A minibinder against NTF2- export protein 2

The target is NTF2- export protein 2 from the fungal family Mortierellaceae; the chain used may be one domain of it.

Target sequence: MLKGNEDMIQWHYHTKEHEDPLSTKERADDPAKDDAKISEVYDAKTGYGLLNSDSLRAHVDISSKGADQFVELYYKLFDTQRGVLNRLYRDSSAILWNGNAYSGITPFSEFYNKLSSSEHIINSYDCHPLPTQSLDPNTPGSIIVNVSGTVKYSNETNPRLFSQSFVLSPDPTNGSFYVWSDCFRFV

The starting binder is a helical protein of 63 residues: PDREKVLAYQKRFEKALIESGDKEVMEYYRRASPERIYDFMEFFYGFGLSPQEGVRAMRAMVN

This is the structural model for those sequences.
Amino acid sequence: MLKGNEDMIQWHYHTKEHEDPLSTKERADDPAKDDAKISEVYDAKTGYGLLNSDSLRAHVDISSKGADQFVELYYKLFDTQRGVLNRLYRDSSAILWNGNAYSGITPFSEFYNKLSSSEHIINSYDCHPLPTQSLDPNTPGSIIVNVSGTVKYSNETNPRLFSQSFVLSPDPTNGSFYVWSDCFRFV
Amino acid sequence: PDREKVLAYQKRFEKALIESGDKEVMEYYRRASPERIYDFMEFFYGFGLSPQEGVRAMRAMVN
Repeated sequence: MLKGNEDMIQWHYHTKEHEDPLSTKERADDPAKDDAKISEVYDAKTGYGLLNSDSLRAHVDISSKGADQFVELYYKLFDTQRGVLNRLYRDSSAILWNGNAYSGITPFSEFYNKLSSSEHIINSYDCHPLPTQSLDPNTPGSIIVNVSGTVKYSNETNPRLFSQSFVLSPDPTNGSFYVWSDCFRFV
Repeated sequence: PDREKVLAYQKRFEKALIESGDKEVMEYYRRASPERIYDFMEFFYGFGLSPQEGVRAMRAMVN
């Protein structure tokens, strides 16, 4: 019957608070976690210079939701759609992978496309906005994301523990976010 | 404010999904909650992915 096609259209119009599968993340001082009305990270006022308690709380909530999306998708892209992963980076991205520096996405993608297929499992992550000074309080700022978990490569028997830190920043030319900095290490 | 732009992206995503012919991603899209789909559209739009790139990215969720 045609019910399935109509369900797709109907689902498009329902917008409510969504529980993230990665909600196991740790945020010790995020009392506004349950307030979904502050979830407009792409509309976010960034922490331009002056933050009061309400503005700081709103910035933390917005960065947390953006980070939830990023962490959920990033590792699944790495594991199963690695060909799209490069779209999250730029030639200006600064990457450090187990002490090896890569200047921009081109050399980094040449590297990671040679890695065996991978399976990442996220143990925990934290995020917060990078406190910045700006003349435009309506411009979104950078977000720091710290992740810990395990990764198993198909050519190895045992998973490895890892720690990874990202800085996600808006591209000044078009406002799109990208990985400005990426630091990965086996621990 | 940006909700309107994300919803406009979602319409373009749906067109790209149909044109892709990827029935597994179509089924995932149909079964996922509207809130989860919106979160994906927000991510794809926010990182500047084309609708076609968004469809490829959503395939990561099928596997």

The site on the target combines a helical face, running from Lys65 to Leu88, with strand residues Leu168 and Gly175 to Val179. The binder approaches with its third and fourth helices and the loop between them. All structures and outcomes here reflect a prediction model's reading of the interface, and none comes from a laboratory. Each round mutates the incumbent, the best binder so far.

Round 1. The computed comparison of p.Phe43Tyr with the incumbent is strongly negative for binding. Binder Phe43, in helix 3, rests against target Gln69, Phe70 and Leu73. Tyrosine hydrogen-bonds to the backbone of target Gly66, but leaves Leu73 as the pose shifts. The hydroxyl probably costs more in nonpolar fit than its bond repays.

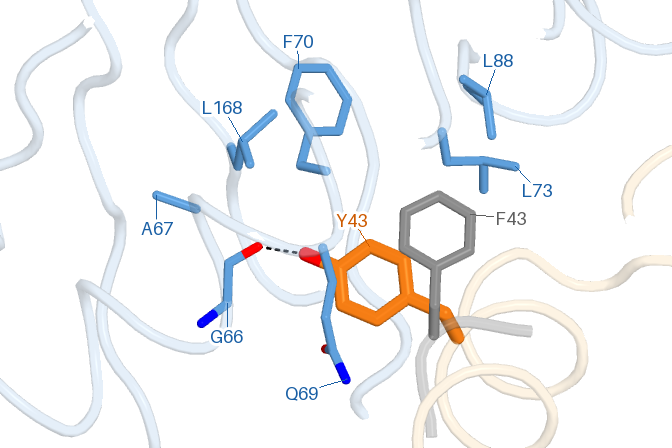
Binder p.Phe43Tyr near target Gly66, Gln69, Phe70 and Leu73, with the old side chain gray, the new one orange and target residues blue. Each close-up shows one of several predicted models, with close polar atoms joined by dashes; the text counts only contacts that most of the models share.

Round 2. Per the model, binding after p.Tyr29Lys/p.Arg30Phe/p.Glu53Gln moves downward from the incumbent's. Binder positions 29 and 30, in helix 2, have no lasting target contact before or after. In helix 4, glutamine replaces Glu53's salt bridge to target Arg87 with a hydrogen bond. The pose shifts, bringing binder Ala57 against target Leu73. The lost charge pair is a plausible cause, though this round cannot separate the mutations.

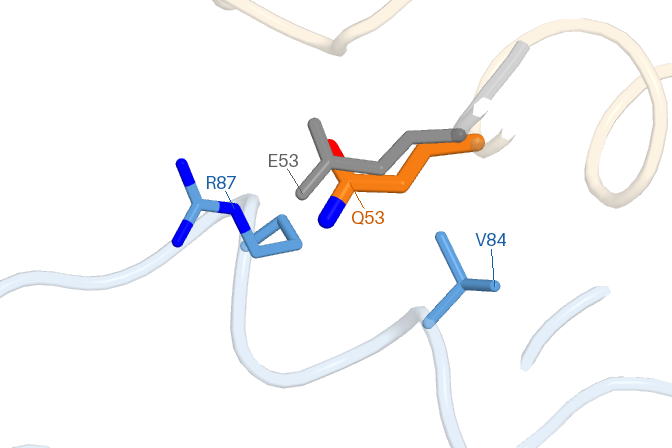
Binder p.Glu53Gln with target Val84 and Arg87.

Round 3. Against the target, the p.Ser33Phe variant is predicted to perform on par with the incumbent, which stays. Neither side chain at this binder loop position steadily reaches the target. Although the pose shifts, the added ring apparently finds nothing to bury itself against.

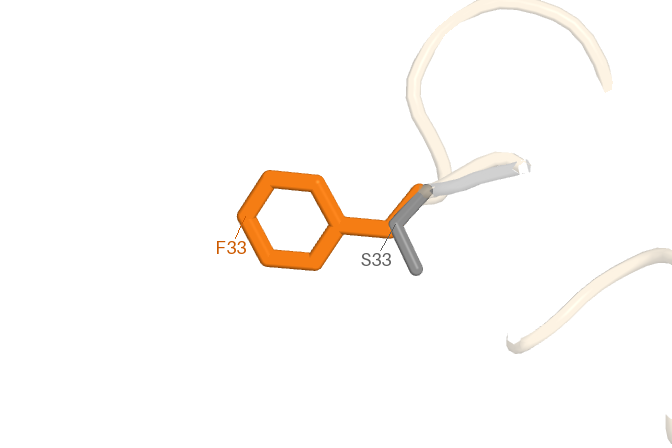
Binder p.Ser33Phe, with the old binder laid onto the new pose and no target residue close enough to draw.

Round 4. Computed against the incumbent, p.Leu49Arg is sharply negative for binding. Leu49, in the loop between binder helices 3 and 4, only grazes target Val84, Arg87 and Leu88. The variant has no reliable placement, so its contacts are unknown. A positive charge may be poorly tolerated beside Arg87 and these nonpolar side chains.

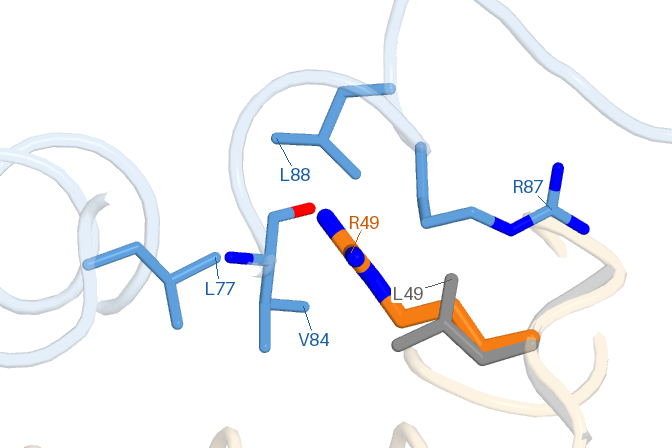
Binder p.Leu49Arg laid onto the earlier pose, near target Leu77, Val84, Arg87 and Leu88.

Round 5. Per the model, p.Phe47Trp moves binding upward, and the variant becomes the incumbent. Binder Phe47, in helix 3, lies against target Phe70, Leu88, Phe177 and Tyr178. Tryptophan keeps these partners and extends to Leu168 and Val179, suggesting that its larger ring fills the hydrophobic pocket between helices and strands more completely. As the pose shifts, binder Glu42 also gains a salt bridge to target Lys65.

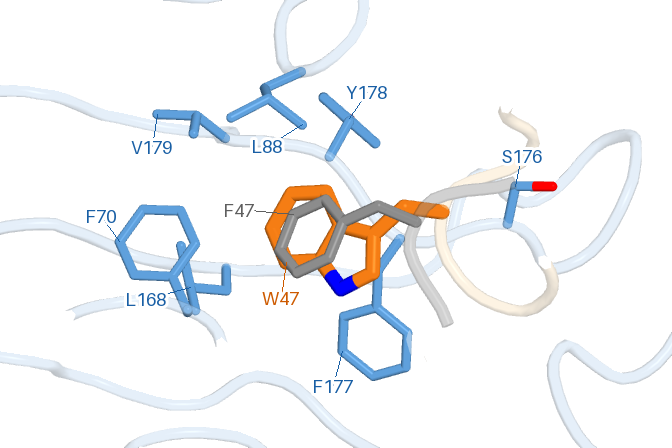
Binder p.Phe47Trp among target Phe70, Leu88, Leu168, Phe177, Tyr178 and Val179.

Round 6. The p.Glu42Asp/p.Glu53Lys/p.Met61Phe variant is predicted to perform far worse than the incumbent. The model cannot place it with confidence. Aspartate shortens the side chain that reached target Lys65, and lysine puts a like charge where Glu53 paired with target Arg87. A rigid ring replaces Met61, which lay along target Glu72, Leu73 and Lys76 from helix 4. Any of these could contribute.

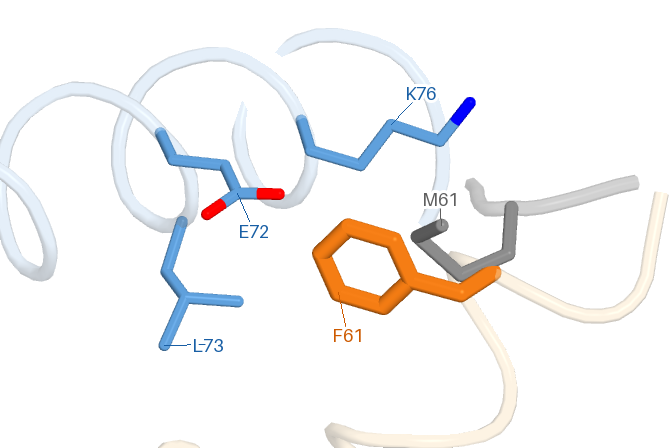
Binder p.Met61Phe with target Glu72, Leu73 and Lys76.

Round 7. The computed outcome of p.Arg56Met is flat for binding, and the incumbent stands. Both side chains reach from binder helix 4 to target Val84, despite a shift in pose. This contact seems to need only a stretch of hydrocarbon, which arginine's stem also supplies.

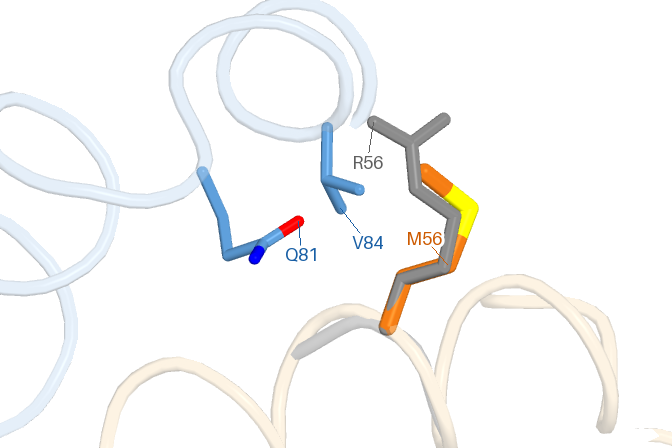
Binder p.Arg56Met near target Gln81 and Val84, with the old binder laid onto the new pose.

Round 8. In the model, binding after p.Met61Gln falls far below the incumbent's. Glutamine still touches target Glu72 and Leu73, but exchanges methionine's packing against Lys76 for a hydrogen bond. An amide is probably a poor cover for Leu73 and the hydrocarbon stems of its charged neighbors.

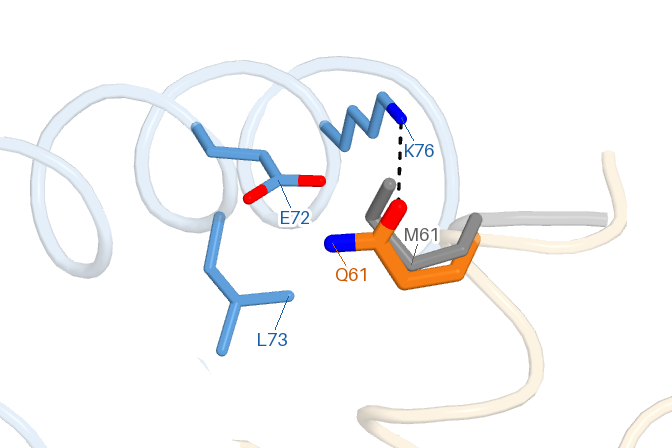
Binder p.Met61Gln with target Glu72, Leu73 and Lys76.

Round 9. The p.Asp39Asn/p.Gly48Asp/p.Arg56Gln variant is predicted to outperform the incumbent, and all three mutations carry forward alongside Trp47. In binder helix 3, Asp39 had a salt bridge to target Lys65 and a backbone hydrogen bond to Gln69; asparagine merely brushes both. Loop residue 48 keeps its backbone hydrogen bond to target Arg87, Gln56 still meets target Val84, and binder Phe43 gains target Leu88. Added negative charge near Arg87 may help, but the contacts do not clearly explain the gain, and no mutation can be credited alone.

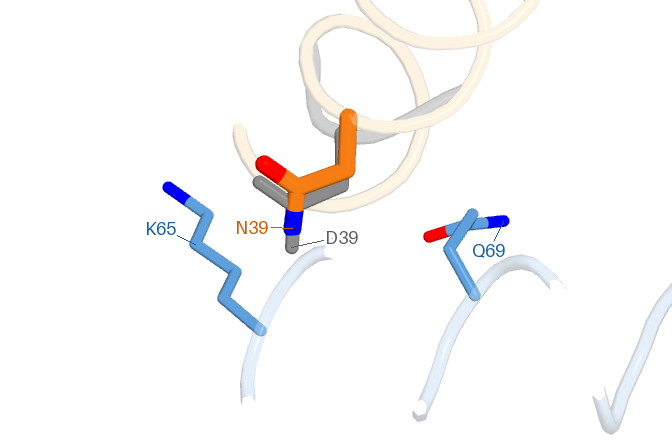
Binder p.Asp39Asn with target Lys65 and Gln69.

Round 10. Set against the new incumbent, p.Glu53Asp/p.Ala60Lys/p.Met61Gln computes as strongly negative for binding. No dependable pose emerges. Aspartate has less reach toward target Arg87, while lysine brings bulk and charge where binder Ala60 sat against target Lys76, Leu77 and Gln81. Gln61 was already damaging alone, so the share of the other mutations is uncertain.

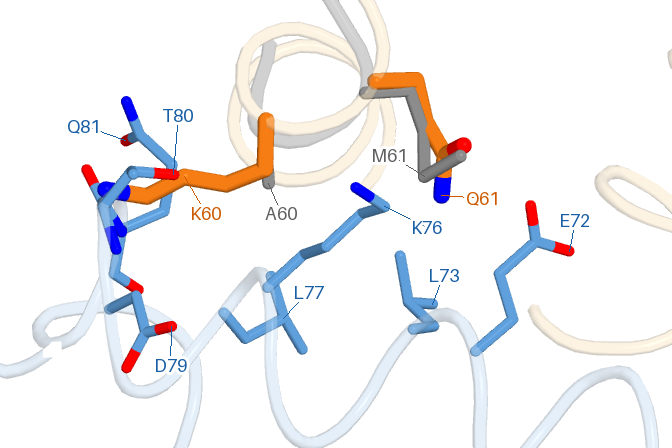
Binder p.Ala60Lys/p.Met61Gln laid onto the earlier pose, near target Glu72, Leu73, Lys76, Leu77 and Gln81.

Round 11. Per the model, p.Glu53Gln alone moves binding downward from the incumbent's. Glutamine still leans on target Arg87, but a hydrogen bond again replaces the salt bridge, and the pose shifts. Since the side chains are nearly the same size, the comparison points to the value of the negative charge.

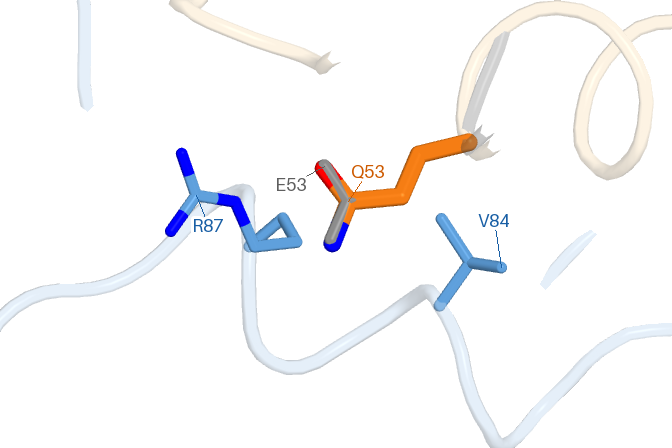
Binder p.Glu53Gln near target Val84 and Arg87, with the old binder laid onto the new pose.

Round 12. The p.Phe43Asn variant is expected to perform far worse against the target than the incumbent. Packing against target Gln69, Phe70, Leu73 and Leu88 gives way to a hydrogen bond with Gln69. In the shifted pose, binder Trp47 leaves target Phe70 and Leu168 for Leu73, binder Gly46 trades its backbone bond with target Phe177 for one with Asn174, and binder Pro1 meets Asn174 too. Together with round 1, this suggests that a wholly nonpolar ring here helps seat helix 3.

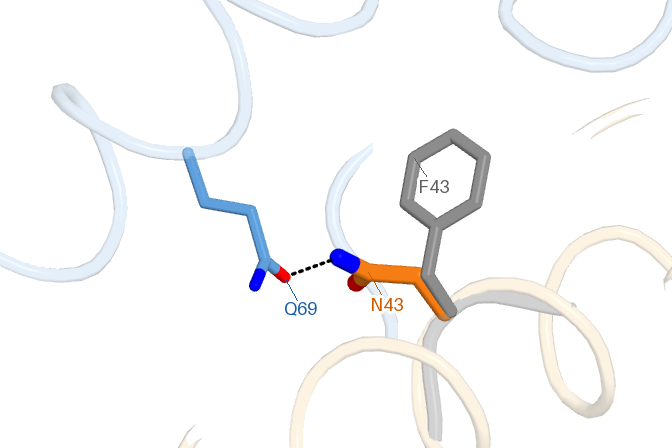
Binder p.Phe43Asn near target Gln69, with the old binder laid onto the new pose.

Round 13. The computed result for p.Phe44Pro/p.Glu53Ile/p.Ala60Leu is heavily negative for binding relative to the incumbent. The variant's placement is uncertain. Binder Phe44 only skimmed target Leu73, but proline may disrupt helix 3. Isoleucine cannot form a salt bridge with target Arg87, and leucine may crowd target Lys76, Leu77 and Gln81. These effects cannot be separated.

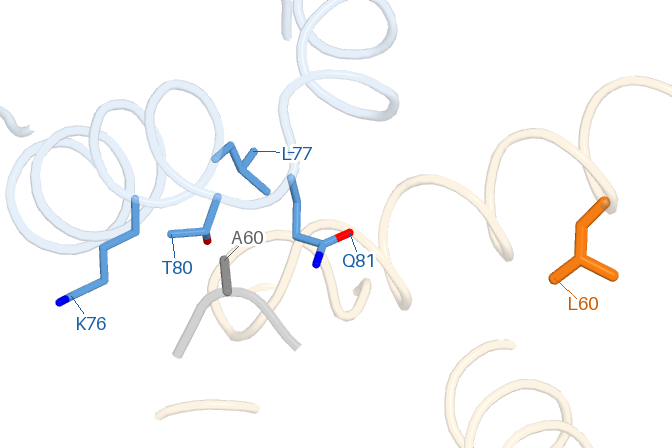
Binder p.Ala60Leu laid onto the earlier pose, near target Lys76, Leu77, Thr80 and Gln81.

Round 14. Modelled binding after p.Trp47Phe/p.Gln56Arg/p.Arg59Lys slips below the incumbent's. Phenylalanine gives up target Leu168 and Val179, while Arg56 retains target Val84. In helix 4, Lys59 hardly reaches target Gln81, on which arginine rested. The pose shifts, and binder Phe44 settles against target Leu73. The decline agrees with round 5, although the other mutations may contribute.

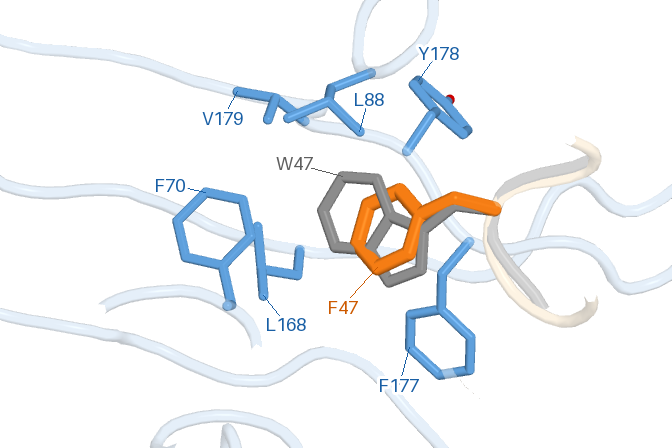
Binder p.Trp47Phe near target Phe70, Leu88, Leu168, Phe177 and Val179, with the old binder laid onto the new pose.

Round 15. The p.Ala57Leu variant is predicted to perform worse than the incumbent. Binder Ala57, in helix 4, lightly touches target Leu73, Leu77 and Val84; leucine presses against them all, and the pose shifts. Added contact does not account for a loss, but the larger side chain may push the helix from a better position.

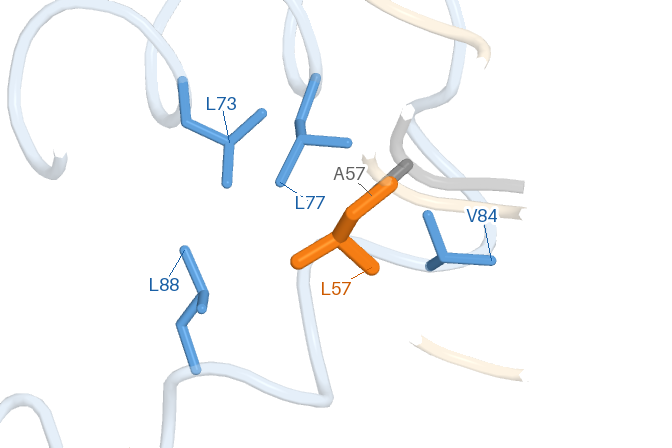
Binder p.Ala57Leu with target Leu73, Leu77, Val84 and Leu88.

The best design overall is that of round 9, carrying p.Asp39Asn/p.Phe47Trp/p.Gly48Asp/p.Arg56Gln. Its modelled interface is confident, and its predicted binding is far better than the starting binder's.

Final sequence: PDREKVLAYQKRFEKALIESGDKEVMEYYRRASPERIYNFMEFFYGWDLSPQEGVQAMRAMVN

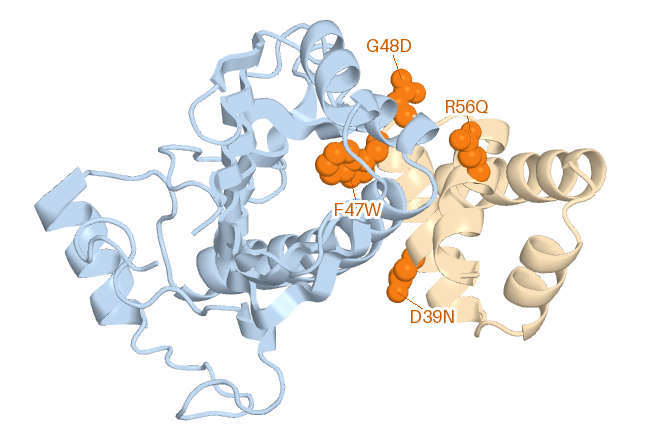
The final complex, with the target pale blue, the binder pale orange and side chains that differ from the start as orange spheres.

For this target, the predictions favor a closely fitted hydrophobic center. Binder Trp47 fills the pocket that reaches target Leu168 and Val179, Phe43 covers target Phe70, Leu73 and Leu88, and Met61 lies along target Leu73 and Lys76. At the rim, binder position 53 prefers glutamate opposite target Arg87. The best design also keeps a salt bridge from binder Arg36 to target Glu72 and a backbone hydrogen bond from binder Gly46 to target Phe177, neither tested directly. Binder positions 33 and 56 appear tolerant, while alanine is favored at 57 and, on weaker evidence, at 60. The predictions argue against arginine at 49, extra bulk beneath helix 4, and polar groups at 43 or 61, even when they make a new hydrogen bond.